# Shaping an antibody against a DUF3806 protein

The target was a DUF3806 domain-containing protein from an Acidobacteriota bacterium, and the sequence used may be just one domain of it. The site spanned helices, strands and loops, with many charged side chains. The binder was an antibody Fv, made of heavy chain (HC) and light chain (LC) variable domains.

Target sequence: MNQLKAIEENAELVINGVGRMCGVQLDYDEKSVEWLDGYIKRNRKDFDEKTVEKMTNILGSFLGECIRRNFGGEWKISENGFGIIFDSKNAVYPFAKTEKHLRNGSEDSIVGLYKMIPVVFNK

Starting antibody: VH: DVQLQESGPSLVKPSQTLSLTCSVTGDSIRKGPRSWIRKFPGNRLEYMGFVTYTGNARYNPSLKSRISITRDTSKNQYYLDLNSVTTEDTATYYCANHNSDYWGQGTLVTVSA VL: DIVLTQSPATLSVTPGNSVSLSCRASQSVDDFLHWYQQKSHESPRLLIKYATPLESGIPSRFSGSGSGTDFTLSINSVETEDFGMYFCQQKQNRISTFGGGTKLEIK

In silico complex, binder last:
Amino acid sequence: MNQLKAIEENAELVINGVGRMCGVQLDYDEKSVEWLDGYIKRNRKDFDEKTVEKMTNILGSFLGECIRRNFGGEWKISENGFGIIFDSKNAVYPFAKTEKHLRNGSEDSIVGLYKMIPVVFNK
Amino acid sequence: DVQLQESGPSLVKPSQTLSLTCSVTGDSIRKGPRSWIRKFPGNRLEYMGFVTYTGNARYNPSLKSRISITRDTSKNQYYLDLNSVTTEDTATYYCANHNSDYWGQGTLVTVSA
Amino acid sequence: DIVLTQSPATLSVTPGNSVSLSCRASQSVDDFLHWYQQKSHESPRLLIKYATPLESGIPSRFSGSGSGTDFTLSINSVETEDFGMYFCQQKQNRISTFGGGTKLEIK
Repeated sequence: MNQLKAIEENAELVINGVGRMCGVQLDYDEKSVEWLDGYIKRNRKDFDEKTVEKMTNILGSFLGECIRRNFGGEWKISENGFGIIFDSKNAVYPFAKTEKHLRNGSEDSIVGLYKMIPVVFNK
Repeated sequence: DVQLQESGPSLVKPSQTLSLTCSVTGDSIRKGPRSWIRKFPGNRLEYMGFVTYTGNARYNPSLKSRISITRDTSKNQYYLDLNSVTTEDTATYYCANHNSDYWGQGTLVTVSA
Repeated sequence: DIVLTQSPATLSVTPGNSVSLSCRASQSVDDFLHWYQQKSHESPRLLIKYATPLESGIPSRFSGSGSGTDFTLSINSVETEDFGMYFCQQKQNRISTFGGGTKLEIK
């Protein structure tokens, strides 16, 4: 299975599925990551385990594609897991971060990860 | 099929601005950063820089004061402007996607009086 | 800047024989090293990303090895379509650099 194709399709589900259901126009940008951060905050406590797993895949794909498209990097399997690798020193792990946000709340905010990249990685 | 095609002048005079366009078909430039790379006579490759989907750009420090890379997502195109050229800027210019797995055909630009 | 030194500059080989091309980095790039082939009048073609994995569609006679500072591209049983230029590229830095290339030519 082409894992990158699946990621792209899952990311489009955020725009065409979650966005349409909620009546909001989403794109691969910071404003949409902020909207999704709020979406998780409003809904996460109502998600069962099956929904958390599904949303991790869908929202993690979207977060990763926002990052890759706007700051660069490449999806890669590394010793630290599957993530967006910018260089030998700088990587992020959107699926892991999204799952933590869904399970733990705002202390693991996806928008926090997104906003740190241009500041910390100088991207 | 993904295709990238460079277009622009083949001859530019010293001190002028070299302007090139990359037209992309079969893929959307909203899918990631887009690069310019040049190959000098003698087969030396130089990575010039890239522009992201939202318009942020990063440049090779050797070119930073002279280079601008921009894009127009509605036209599915991105652009290279290189100011104040000299004969040392004579090269074949390529556009490529971020992962460098798709390259344009290349266009030779000669800088000569 | 990270300097990549490729050797030899030119490598002459009879088809059917095997060759190895060297790329040495001035400092560690871990596995962030890519290999390209460029034949006359063609654009570069990506062969290997991240030191060892072959890209889709690349013949299995190509292989990559190494990490850190010393990298090798090997071609087992060179075929006539393999002649041309070979470049390494590091992507450890935001702005990457290329090696000077090795010309693979018929003996």

All structures and outcomes here were in silico predictions, with binding judged from a modelled interface and never measured. Numbering runs sequentially along each chain. Antibody residues carry HC or LC, and unprefixed residues belong to the target.

Initially, the HC faced the helical residues E8, E12, R68, R69 and N70, along with loop residues D27 and Y28. The LC met E74, K76, I85, D87 and S88. Each mutant was built on, and compared with, the best design so far.

## The LC contacts and the HC's helical patch

The first mutant, LC K49R + LC Q92Y, was predicted to impair binding. Framework residue LC K49 had formed a salt bridge with E74, while LC Q92, in CDR-L3, hydrogen-bonded to S88. Both replacements were bulkier, but the mutant could not be placed reliably on the target, leaving the cause unclear.

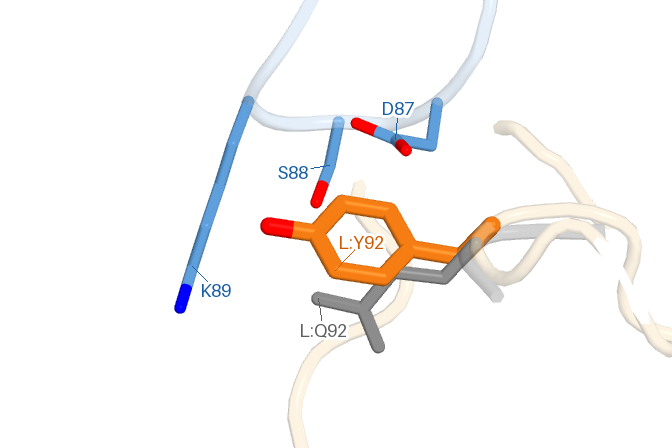
LC Q92Y laid onto the earlier design's pose near D87, S88 and K89, with the old side chain gray, the new one orange and target residues blue. The close-ups each come from a single predicted structure, whose polar contacts are dashed; the description keeps to bonds found in a majority of the models.

HC Y53M left predicted affinity about the same and was not adopted. This CDR-H2 tyrosine had hydrogen-bonded to D27 and rested against D27 and Y28. Methionine gave up the bond but lay against Y28 and R69, so its flexible, nonpolar chain may have made up the difference.

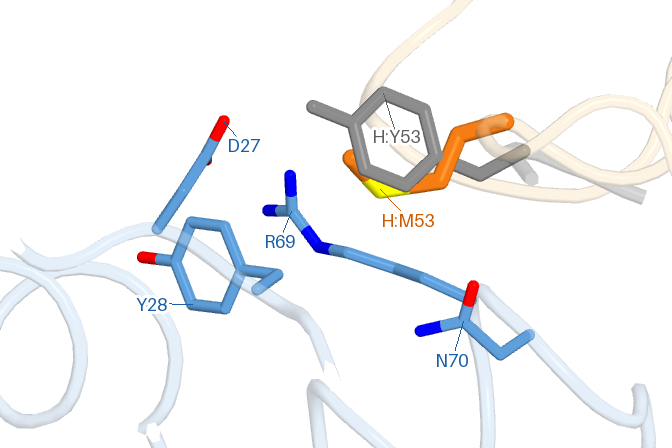
HC Y53M among D27, Y28, R69 and N70.

With HC K31L + LC D30N, predicted affinity decreased. HC K31, in CDR-H1, had made a salt bridge with E8 and a backbone hydrogen bond to R68, while LC D30, in CDR-L1, leaned on S88. Leucine cannot pair with E8's charge, a plausible cost, but no dependable pose emerged and the two changes could not be separated.

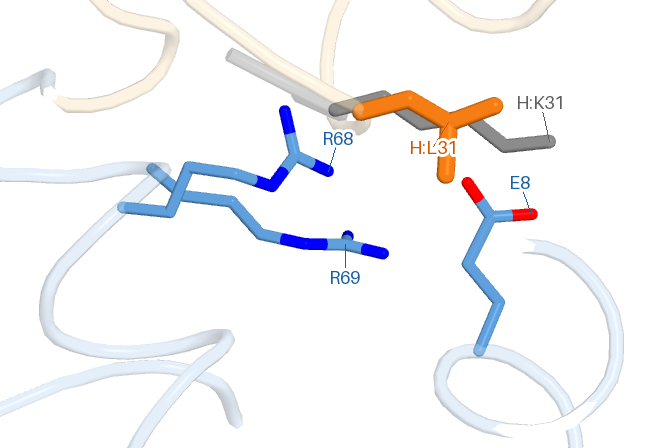
HC K31L near E8, R68 and R69.

LC Q92E brought a predicted gain and was carried forward. Glutamate kept the hydrogen bond to S88, added one to that residue's backbone, and nestled against it. A carboxylate is a strong hydrogen-bond acceptor, and the closer grip apparently outweighed having the negative D87 nearby.

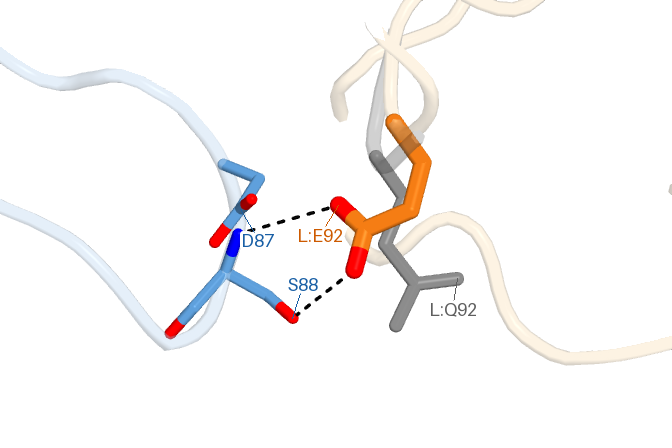
LC Q92E beside D87 and S88.

## CDR-H3 and the stretch from R68 to E74

HC K31R + HC N99Y was predicted to diminish binding. Arginine preserved lysine's bonds to E8 and R68, though it no longer packed against E8. In CDR-H3, HC N99 had only grazed G73 and E74, whereas tyrosine lay against R68, G73 and E74 and hydrogen-bonded to the G73 backbone. However, HC Y53 lost a backbone bond with R69 and HC T54 lost its packing against N70, suggesting that CDR-H2 had been unsettled.

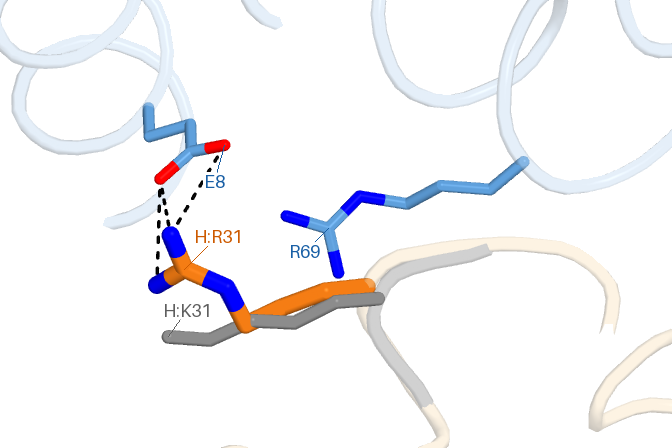
HC K31R with E8 and R69.

For HC N99Y + LC D30A, predicted affinity increased, and both changes were kept. The tyrosine again reached the G73 backbone and rested on E74, while the small LC A30 largely let go of S88. The tyrosine's longer reach offered a likely explanation, though it was never tested alone. The result also cast suspicion on HC K31R in the previous mutant, without proving it responsible.

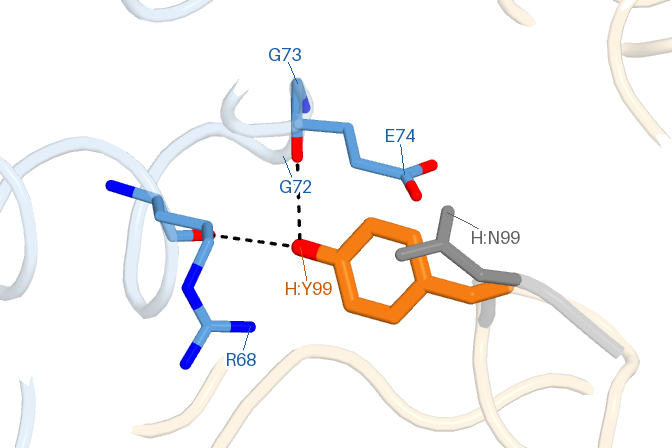
HC N99Y alongside R68, G72, G73 and E74.

HC G32K + HC Y99E gave a predicted loss. Glutamate traded the G73 hydrogen bond for a salt bridge with R68, and LC K91 gained one with E74. In CDR-H1, glycine had skimmed R69 and lysine only skimmed R68, while nearby HC R30 lost its salt bridge with E12 and its contact with Y28. New charge pairs apparently could not repay what was lost.

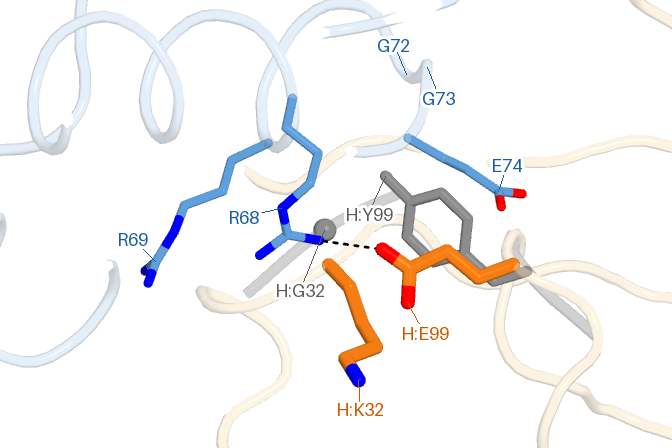
HC Y99E and HC G32K near R68, R69, G72, G73 and E74.

## The S88 loop

LC E92W produced a large predicted loss. Glutamate had held S88 through both side chain and backbone, and tryptophan has neither its compact shape nor its accepting oxygens. That mismatch was a reasonable explanation, although the modelled pose was too uncertain to confirm it.

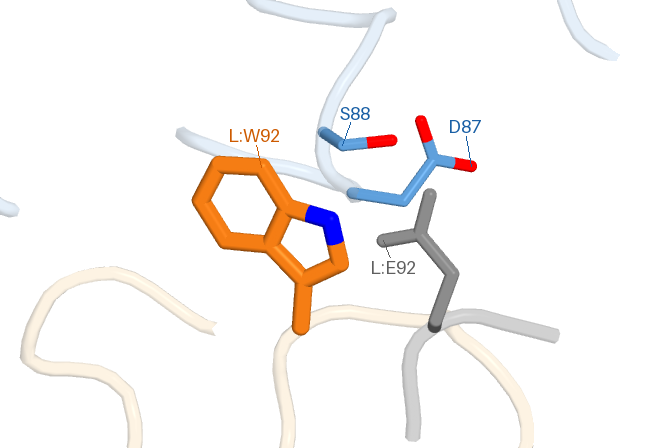
LC E92W next to D87 and S88.

## Around the HC loops

HC A57G + HC S100Q was predicted to improve binding and became the best design so far. Neither position, in CDR-H2 and CDR-H3 respectively, touched the target consistently before or after. HC Y53 gained packing against R69, hinting at a shift in loop shape, but direct contacts did not explain the result.

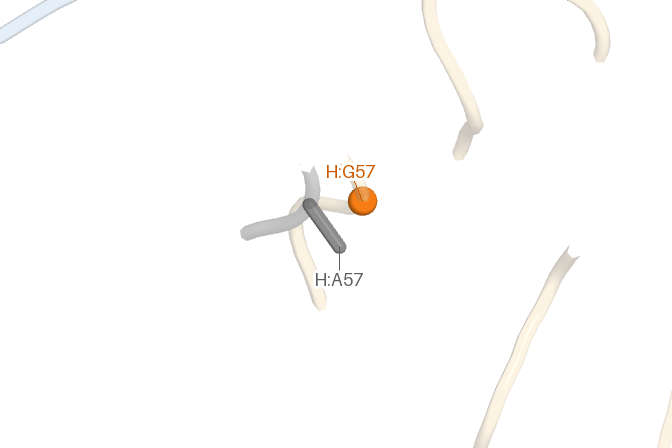
HC A57G, with no target residue close enough to be drawn.

On its own, HC G32N was predicted to be harmful. Glycine had brushed R68 and R69, and asparagine brushed only R68. The losses lay elsewhere: HC R30 gave up its salt bridge with E12, and HC T54 lost its backbone bond and packing with N70. Glycine's small size or backbone freedom probably let these neighbors sit properly.

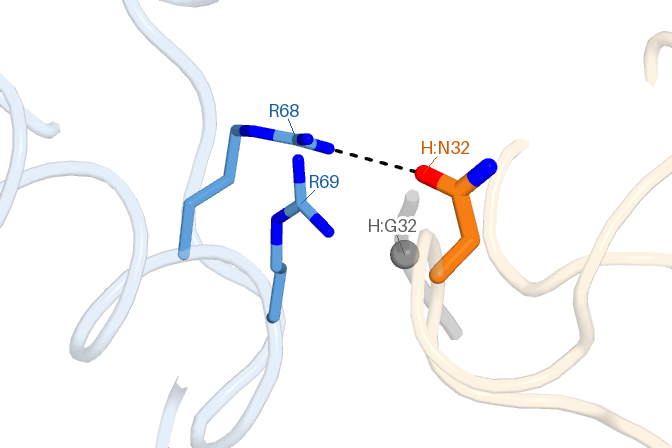
HC G32N close to R68 and R69.

HC R58Y + HC H98Y was predicted to boost binding, and both changes stayed. In CDR-H2, HC R58 had by then only faint contact with N122 and K123, and tyrosine had similarly faint contact with N70 and F71. In CDR-H3, HC Y98 lay against G72 as histidine had, but without the hydrogen bond to the G73 backbone. Removing a positive charge near K123, or laying a broader ring over G72, might have helped, but the contacts gave no clear answer.

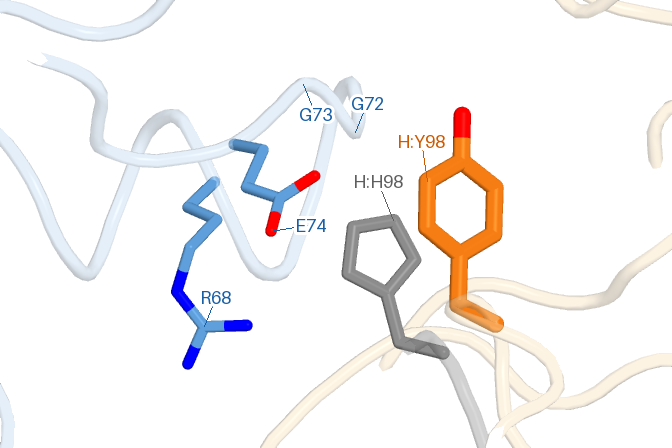
HC H98Y with R68, G72, G73 and E74.

Predicted affinity decreased sharply with HC G32Y + HC P33E. Tyrosine pressed against R68, where glycine had made little contact, and glutamate hydrogen-bonded to the G72 backbone, abandoning proline's packing against R69. Across the interface, LC Y50 slipped from K76 and LC E92 sat less snugly on S88. Replacing the glycine and proline together may have reshaped CDR-H1 enough to shift the whole antibody.

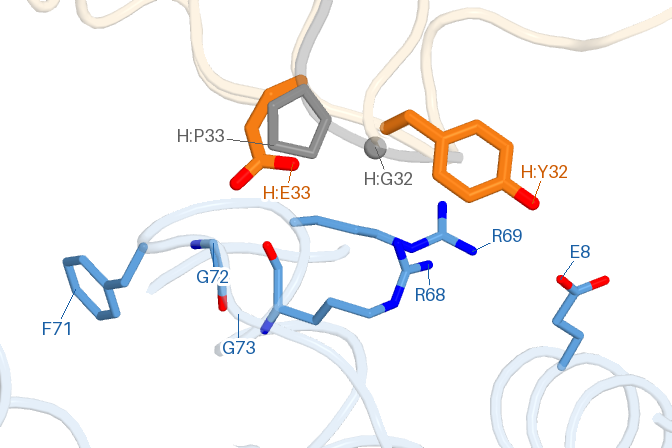
HC P33E and HC G32Y amid E8, R68, R69, F71, G72 and G73.

## The strand at E74 and its surroundings

HC Y58S + LC K49L was predicted to impair binding severely. Serine lost the tyrosine's light touch on N70 and F71. Leucine scarcely reached E74, where lysine had formed a salt bridge, and LC E92 lost its packing against S88. The missing charge pair seemed the likelier cause, though neither change was isolated.

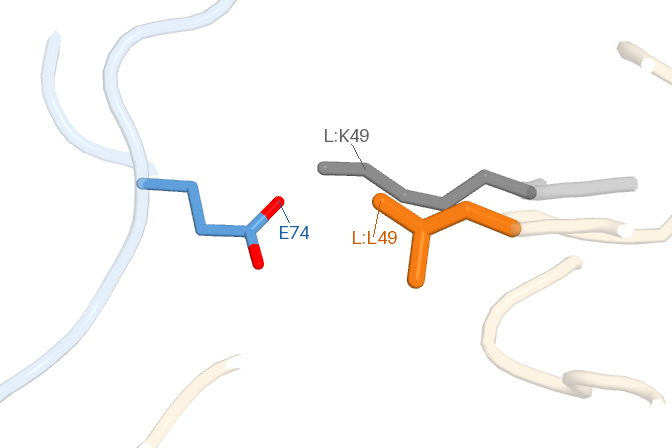
LC K49L facing E74.

LC F32Y + LC E92K led to a steep predicted loss. LC F32, in CDR-L1, had rested across I85, D87 and S88, where an added hydroxyl might not fit. Lysine could in principle attract D87, but its amine cannot accept hydrogen bonds as glutamate did at S88. With no trustworthy pose, both explanations remained tentative.

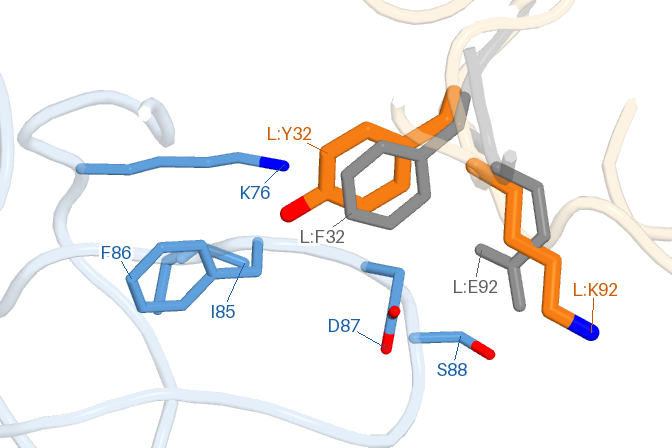
LC F32Y and LC E92K laid onto the earlier design's pose near K76, I85, F86, D87 and S88.

HC P33A + LC Y50D was predicted to be very harmful. Alanine lost proline's contact with R69. In CDR-L2, LC Y50 had hydrogen-bonded to E74 and lain against E74 and K76. Aspartate formed a salt bridge with K76, but gave up that broad contact and put a negative charge beside E74, probably a poor trade.

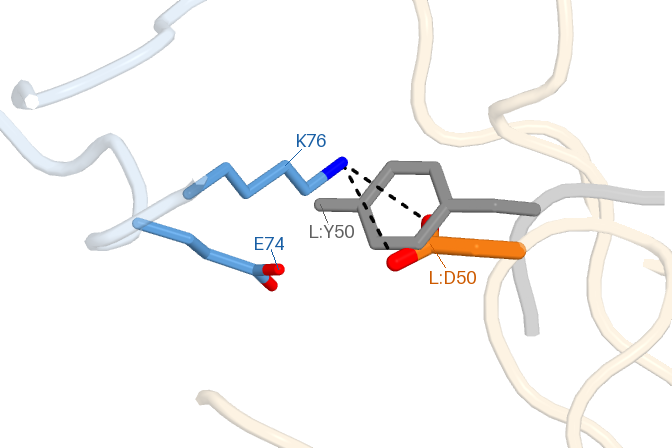
LC Y50D with E74 and K76.

HC P33G + LC K49R also brought a large predicted loss. Arginine maintained the salt bridge with E74, but glycine no longer met R69, and the HC T54 backbone bond to N70 and the HC Y99 bond to G73 disappeared. Losing proline's rigidity may have loosened the HC's fit, although LC K49R had also appeared in an earlier predicted loss and could have contributed.

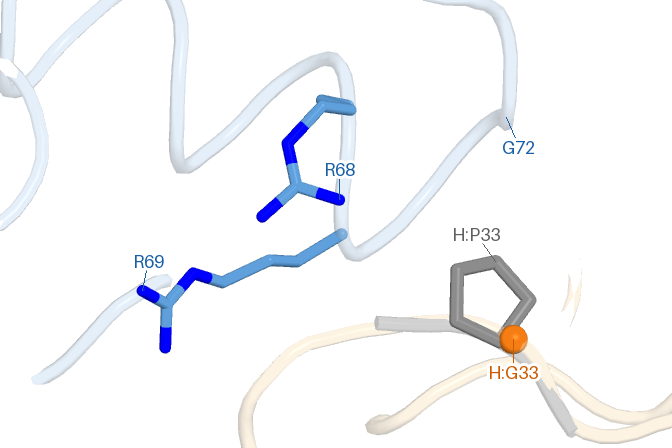
HC P33G near R68, R69 and G72.

## What this target wants

The best design overall combined HC A57G + HC R58Y + HC H98Y + HC N99Y + HC S100Q + LC D30A + LC Q92E. It had a confidently modelled interface and a large predicted gain over the start.

Final antibody: VH: DVQLQESGPSLVKPSQTLSLTCSVTGDSIRKGPRSWIRKFPGNRLEYMGFVTYTGNGYYNPSLKSRISITRDTSKNQYYLDLNSVTTEDTATYYCANYYQDYWGQGTLVTVSA VL: DIVLTQSPATLSVTPGNSVSLSCRASQSVADFLHWYQQKSHESPRLLIKYATPLESGIPSRFSGSGSGTDFTLSINSVETEDFGMYFCQQKENRISTFGGGTKLEIK

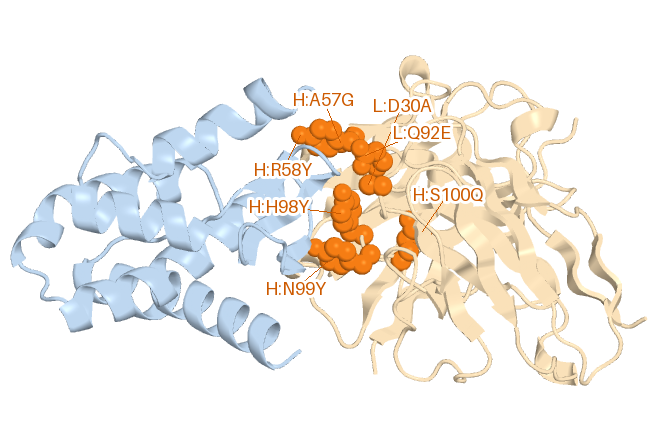
The final complex, with the target pale blue, the antibody pale orange and side chains that differ from the start as orange spheres.

The predictions favored positive side chains opposite the target's acidic residues: HC R30 at E12 and D27, HC K31 at E8, and LC K49 at E74. Aromatic rings supplied much of the packing, with HC Y98 on G72, HC Y99 along G73 and E74, LC Y50 across E74 and K76, and LC F32 over I85, D87 and S88. HC T52 and HC T54 held N70, while HC position 53 accepted either tyrosine or methionine against Y28.

The clearest preferences, each supported by single changes, were a compact hydrogen-bond acceptor at LC position 92, where glutamate suited S88, and glycine at HC position 32. Proline at HC position 33 also looked worth keeping against R69, though it was only ever replaced alongside another change.

The predictions argued against bulky or positive residues at LC position 92, side chains at HC position 32, and swapping the interface tyrosines for acids. A new salt bridge was no guarantee of a predicted gain when existing packing and hydrogen bonds were lost with it.